The target was a flavoprotein, possibly a single domain of it: MHQYEAESTKRWSGIVTAFDGFVLLSPQYNWGYPAVLKNALDTLYAEWRGKPVSMVTYGGHGGFQAALALGLVVRGLHMRPLATNPQITISEQATDERGQLIDADALLEPYRPSFLALGKEFLSSGKD

The starting binder was a nanobody, numbered sequentially along its chain like the target: EVQLVESGGGLVQAGGSLRLSCVASGIIFSFSTFAWYRQPPGNERDWVATINQYGTTEADSVKGRFTVSRDNAKNTLYLQMNSLEPEDTATYYCWDQRRVIWGQGTLVTVSS

Modelled complex:
């Protein structure tokens, strides 16, 4: 049992402990990922070890730099990065004047094969 | 234009081996994620294997028999298929994850 003093950290630890694997969903900001995601990962340590993880990133070029950066972090936490890490390209044509997605289903449909593959990777990881 | 072209399919006897190739043109191959999928006759495309810059993962149904690899200098992705079974009969497709591009496919027929 980890000795955390803050109630918010104890709650977060309990949540992470309850799951066998994770998807990190992140926008790309300045070739990186948001500071709040880094904080959530950094707050715990042992709770992540050995668990499969995939990074799902999005941005003008699929958020691939954010995915690379997150890849280093999850390896430092001794997680098990999966091979499929969907990188969703959001073009200017995909958003309206307020920056909202015009048609999320149409945007995501081409990535369906990647998400199906990811699901199978998670299931396979549970058998190791 | 960006293209993926599969080759190496054909008729093979059960227990045999084949090596499929997928040549990518018009892209920088390094740091890309590629996958192989297959479509058995009358069925949906099904995931076979994924490769990225860190490693590979294969579907349970082919683990130990199929190996995915790549040659970055030749912009070529490979699928080595050993111990082939009739159930492996399918059209095999190469997939570029980021660009969301399929190749045209190469047919593998495994006879009993």
């Amino acid at each position: 049992m980890h000795q955390y003093e803050a109630e918010s950290t104890k709650r977060w630890s309990g949540i992470v402990t309850a799951f066998d694997g994770f998807v990190l969903l992140s926008p790309q900001y300045n070739w990186g990922y948001p500071a709040v995601l880094k904080n959530a990962l950094d707050t715990l340590y042992a709770e992540w070890r050995g668990k499969p993880v995939s990074m799902v990133t999005y941005g003008g070029h699929g958020g691939f730099q954010a995915a690379l950066a997150l890849g280093l972090v999850v390896r430092g936490l001794h997680m098990r990065p999966l091979a499929t890490n969907p990188q969703i390209t959001i073009s200017e044509q995909a958003t309206d004047e307020r920056g909202q997605l015009i048609d999320a289903d149409a945007l995501l449909e081409p990535y369906r094969p990647s998400f199906l593959a990811l699901g199978k990777e998670f299931l396979s990881s549970g058998k190791d | 234009e960006v293209q993926l072209v599969e080759s190496g399919g054909g008729l093979v006897q059960a227990g045999g081996s084949l090596r499929l190739s997928c040549v990518a043109s018009g892209i920088i191959f390094s740091f890309s994620t590629f996958a192989w999928y297959r479509q058995p006759p009358g069925n949906e495309r099904d995931w076979v294997a994924t490769i990225n810059q860190y490693g590979t993962t294969e579907a349970d149904s082919v683990k130990g028999r199929f190996t995915v690899s790549r040659d970055n200098a030749k912009n070529t992705l490979y699928l080595q298929m050993n111990s082939l079974e009739p159930e492996d009969t399918a059209t095999y497709y190469c997939w570029d994850q980021r660009r969301v591009i399929w190749g045209q496919g190469t047919l593998v027929t495994v006879s009993s």

All structures and effects of sequence changes described here were inferred from computed models, not measured.

Y54->W, in the binder's CDR2, was predicted to strengthen binding and became the current lead. Tyrosine had rested against the target's R75, while tryptophan reached L72 as well, so the broader ring probably covered more nonpolar surface on that helix. The binder's R98 also picked up contact with target Q87.

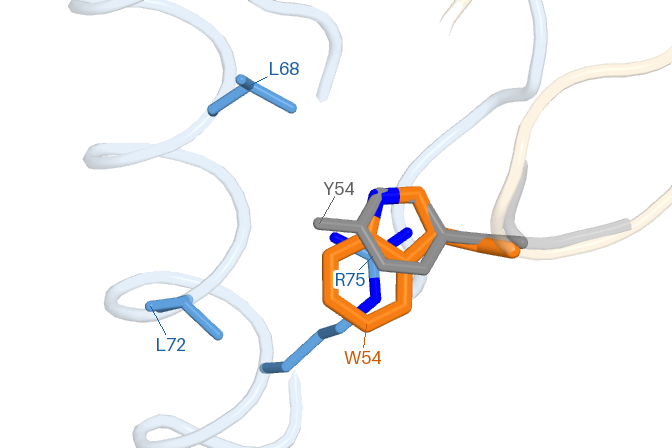
Y54->W beside target L68, L72 and R75, with the old side chain gray, the new one orange and target residues blue. The close-ups each come from a single predicted structure, whose polar contacts are dashed; some don't hold up in repeat predictions, and the text doesn't count them.

T33->E+R98->N ranked far worse, and the model could no longer place the binder reliably. T33, in CDR1, had grazed target A83, and R98, in CDR3, had lain against target F64 and Q87. Either the added acid or the loss of arginine's reach could have been responsible.

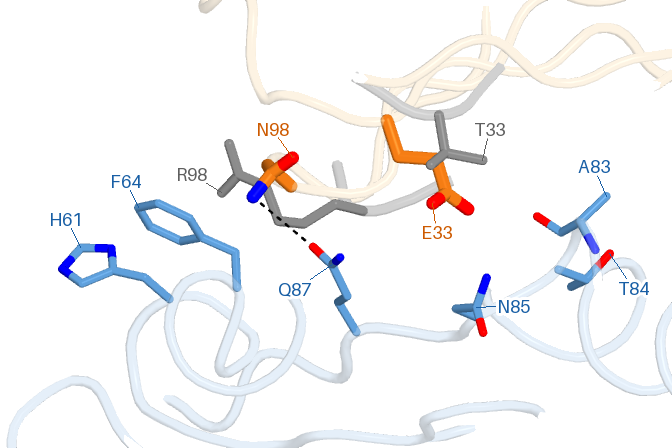
T33->E+R98->N with target H61, F64, A83, T84, N85 and Q87.

V100->P, in CDR3, was predicted to be tolerated, leaving the current lead unchanged. Proline sat against the target's P110 and Y111 as valine had, suggesting that another compact nonpolar residue could fill this spot.

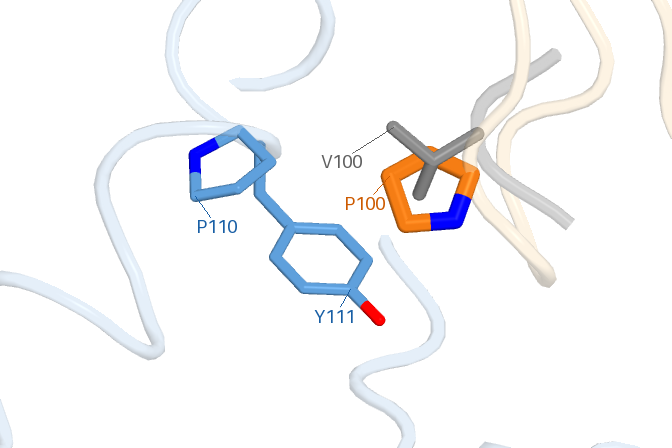
V100->P beside target P110 and Y111.

R99->N ranked about level with the current lead and was not kept. Neither side chain at this CDR3 position touched the target consistently, which may explain the indifference. Nearby, the binder's W95 gained contact with target P113, while R98 lost target Q87.

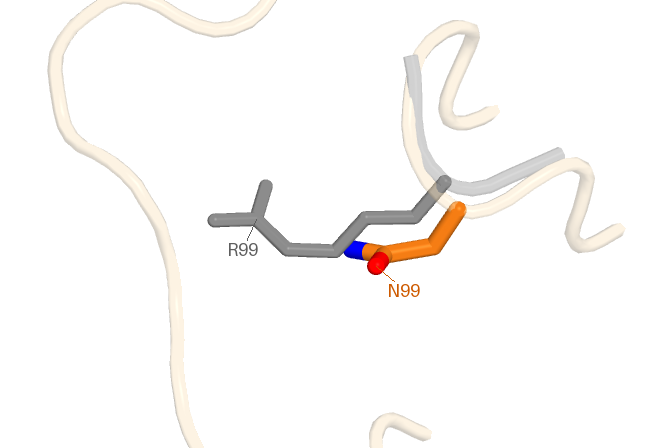
R99->N, with no target residue close enough to draw.

Q97->G was expected to hurt binding. The CDR3 glutamine had formed a hydrogen bond to the backbone of target N85, whereas glycine only brushed target Q87, Y111 and S114. New contacts from binder W54 to target G71 and from binder W95 to target P113 apparently did not compensate.

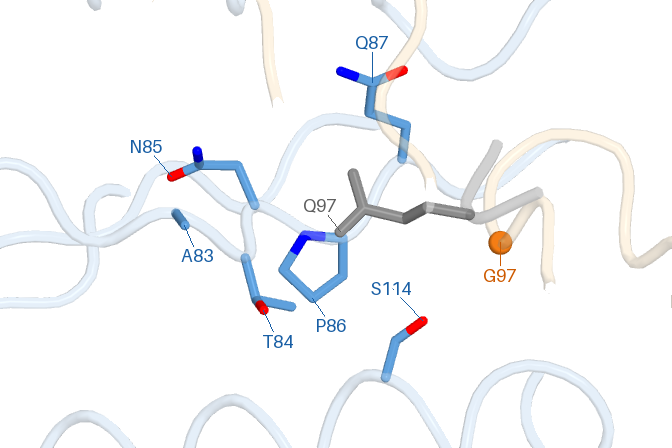
Q97->G with target A83, T84, N85, P86, Q87 and S114.

Q97->R was predicted to be severely damaging, and no dependable binding arrangement emerged. Arginine can donate hydrogen bonds too, but its length and charge may have been a poor fit where neutral glutamine met the backbone of target N85.

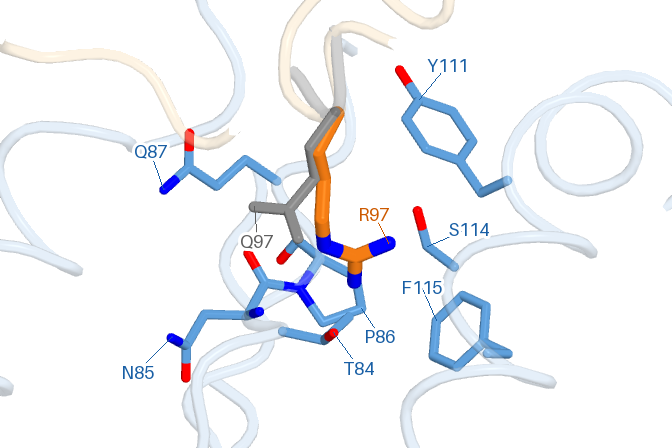
Q97->R, laid onto the earlier design's pose, with target T84, N85, P86, Q87, Y111, S114 and F115.

With R98->K, the binder was predicted to bind more weakly. Lysine kept the positive charge but found no stable contact, where arginine had leaned on target F64 and Q87. Charge alone therefore seemed insufficient, and arginine's flat guanidinium group may have suited these surfaces better.

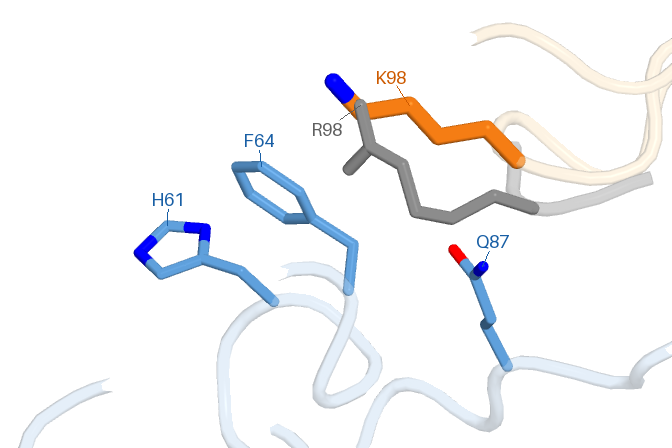
R98->K near target H61, F64 and Q87.

F31->I+G55->R was predicted to be advantageous and became the current lead. Neither original residue had engaged the target steadily. Now I31, in CDR1, met target F64, and R55, in CDR2, lay against target A83 and hydrogen-bonded to the backbone of P81. The binder's R98 added a hydrogen bond to the backbone of target H61, though framework W47 lost target E121. The gain could not be assigned to either replacement alone.

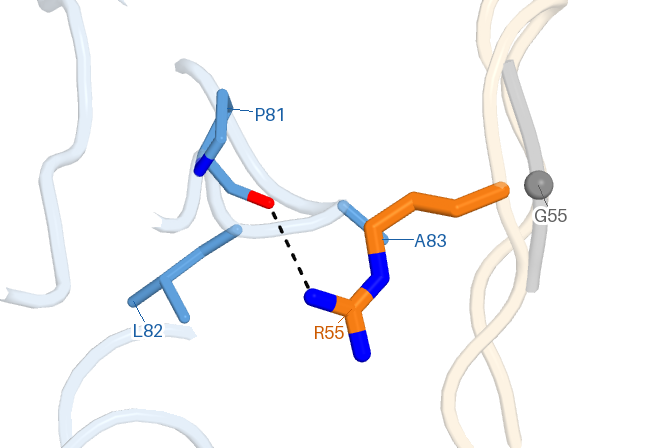
G55->R beside target P81, L82 and A83.

Q97->Y+R98->E ranked far below the current lead, with the binder's placement left uncertain. The mutant removed the glutamine bonded to target N85 and the arginine engaging target H61, F64 and Q87. A bulky ring and a charge reversal were both plausible causes.

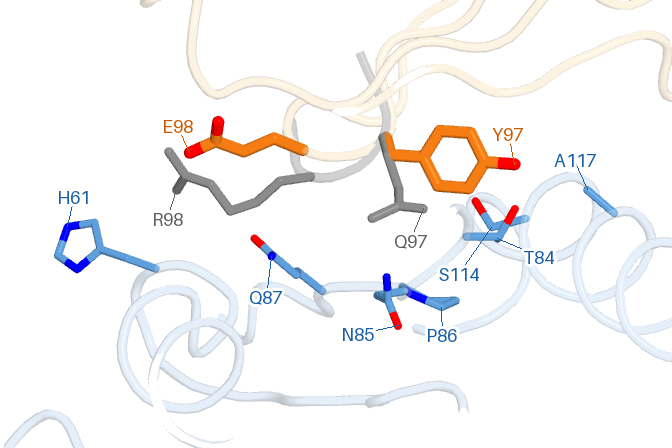
Q97->Y+R98->E with target H61, T84, N85, P86, Q87, S114 and A117.

R55->V+R98->L was predicted to leave binding essentially unchanged and was not adopted. Valine still touched target A83 but lost the hydrogen bond to P81. Leucine lost the bond to target H61 and only skimmed H61, G62, F64, Q87, T89 and Y111. The contacts did not explain why this cost so little, but neither arginine appeared indispensable in this combination.

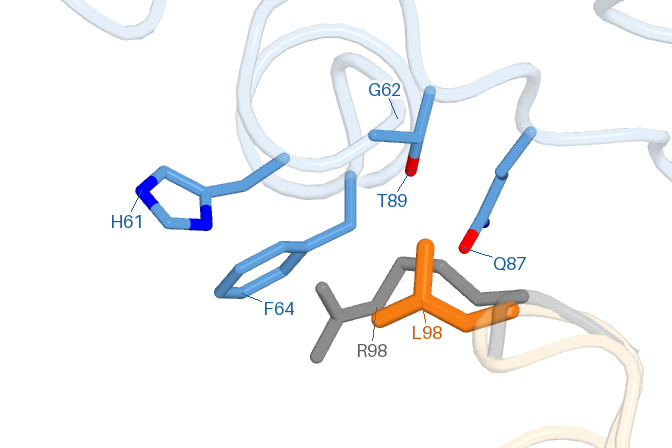
R98->L with target H61, G62, F64, Q87 and T89.

S32->H, in CDR1, was predicted to weaken binding. Neither residue made lasting contact with the target, yet the binder's R98 lost its hold on target H61 and Q87. The larger side chain may have acted indirectly by disturbing the neighboring loops.

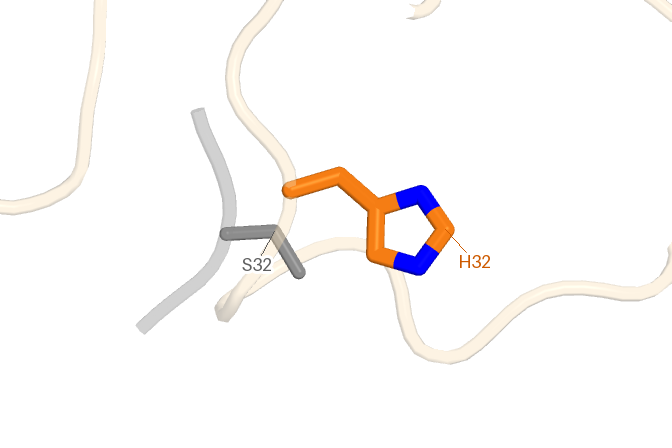
S32->H, with no target residue near enough to draw.

V100->H was expected to hurt binding substantially. Histidine kept valine's contacts with target P110 and Y111 and added a hydrogen bond to the P110 backbone, while binder E44 gained a salt bridge to target R112. However, binder R55 lost its packing against target A83, and binder R98 let go of target H61 and Q87. The larger, polar ring may have shifted the binder at the expense of these other sites.

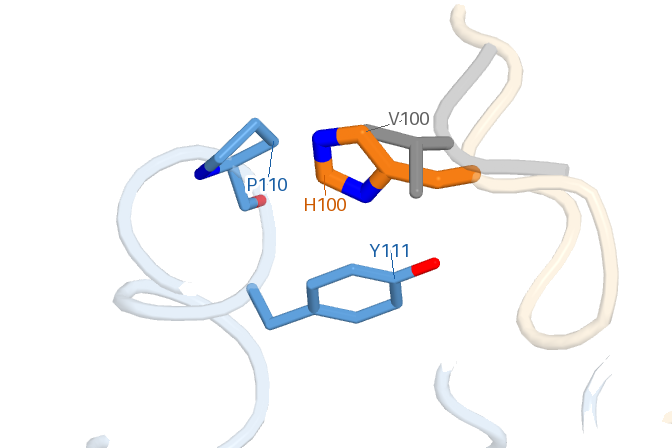
V100->H beside target P110 and Y111.

For N52->R, in CDR2, the prediction was much weaker binding, without a trustworthy model of the complex. Asparagine had hydrogen-bonded to the backbone of target A83, and a long, charged side chain probably could not reproduce that close fit.

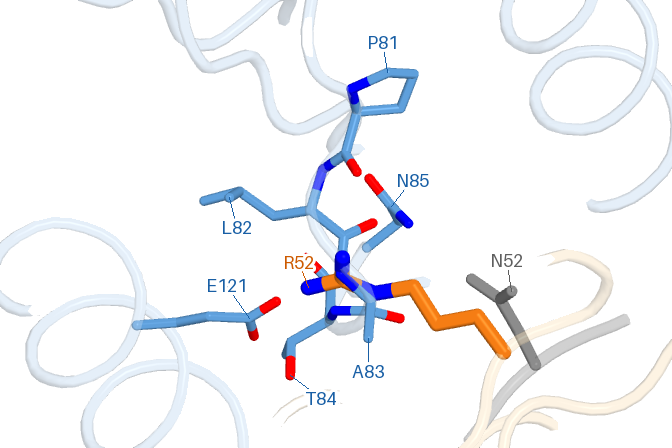
N52->R, laid onto the earlier design's pose, with target P81, L82, A83, T84, N85 and E121.

The T57->A mutant was predicted to bind more tightly and became the current lead. This CDR2 position rested against target E121 before and after, and the binder's W47 regained contact with that glutamate. Threonine's hydrogen bond to E121 in the starting design had already disappeared, so trimming it may have cost little and let W47 settle closer.

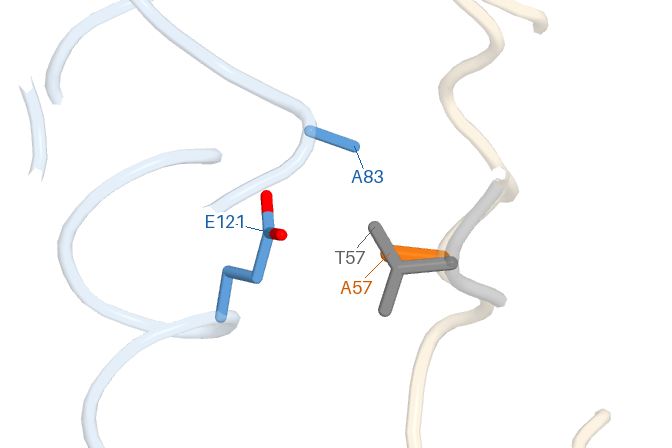
T57->A near target A83 and E121.

R98->G ranked worse than the current lead. Glycine gave up arginine's hydrogen bond to target H61 and its packing against F64 and Q87, making just a glancing contact with T89. The loss of side-chain surface, perhaps with added loop flexibility, was a likely cause.

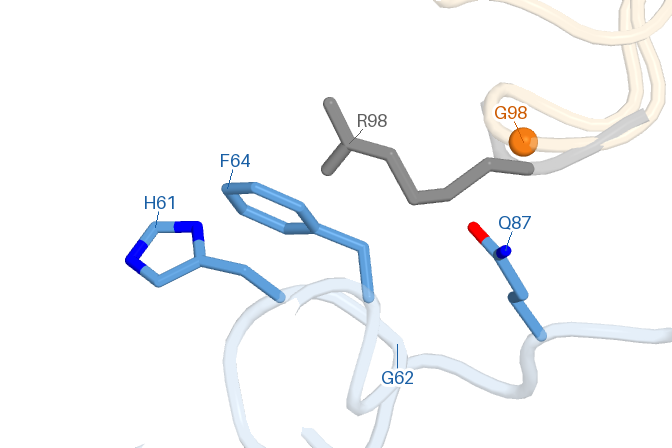
R98->G with target H61, G62, F64 and Q87.

W54->Y+V100->A was predicted to be tolerated but did not displace the current lead. Tyrosine kept target R75 and lost L72, while alanine preserved the contacts with target P110 and Y111. The binder's Q97 moved its backbone hydrogen bond from target N85 to Q87, and binder R98 lost its bond to target H61. Since tryptophan had helped earlier, alanine may have offset its removal, or the ring may have mattered less by then.

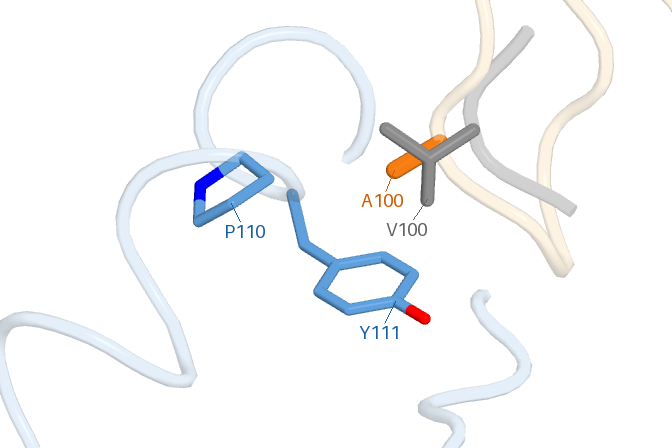
V100->A beside target P110 and Y111.

N52->D was predicted to weaken binding sharply, so the current lead stood. Aspartate lost the hydrogen bond to the backbone of target A83 and made only faint contact with L82, A83 and N85, while binder W54 slipped off target L72. Aspartate matches asparagine in size but lacks its amide donor, suggesting that this site needed both a short side chain and a hydrogen bond donor.

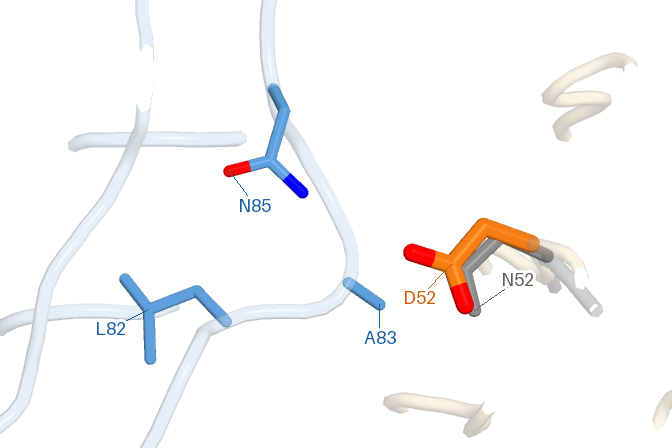
N52->D beside target L82, A83 and N85.

The best design carried F31->I+Y54->W+G55->R+T57->A and ranked far better than the start, with a confidently predicted interface: EVQLVESGGGLVQAGGSLRLSCVASGIIFSISTFAWYRQPPGNERDWVATINQWRTAEADSVKGRFTVSRDNAKNTLYLQMNSLEPEDTATYYCWDQRRVIWGQGTLVTVSS

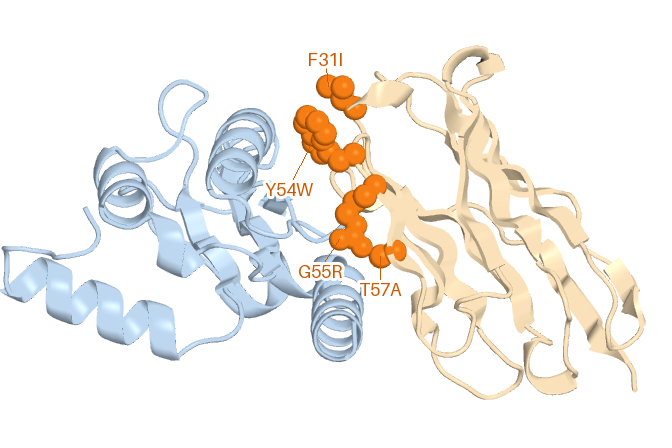
The final complex, with the target pale blue, the binder pale orange and the side chains that differ from the start as orange spheres.

Overall, the predictions favored a binder that met the backbone of the target's P81 to N85 loop with neutral amides, N52 at target A83 and Q97 at target N85. Every mutant altering either ranked worse. They also favored tryptophan at binder position 54 against target L72 and R75, alanine at 57 beside target E121, and a compact nonpolar residue at 100 against target P110 and Y111. At binder position 98, arginine suited target H61, F64 and Q87 better than lysine or glycine, although leucine was tolerated alongside R55->V. Binder I31 and R55 were favored as a pair, though I31 made no steady contact in the final model.

Other modelled contacts persisted but were never tested by replacement. Binder Y37, W47 and W102 covered the target helix at P113, A117, K120 and E121, and binder T50 hydrogen-bonded to target T84. Binder D46 and D60 formed salt bridges with target K120 and K127, and binder D60 and K63 hydrogen-bonded to target S124. The predictions argued against charged residues at binder position 52, glycine or arginine at 97, and histidine at 32 or 100, where even a new hydrogen bond came with much weaker predicted binding.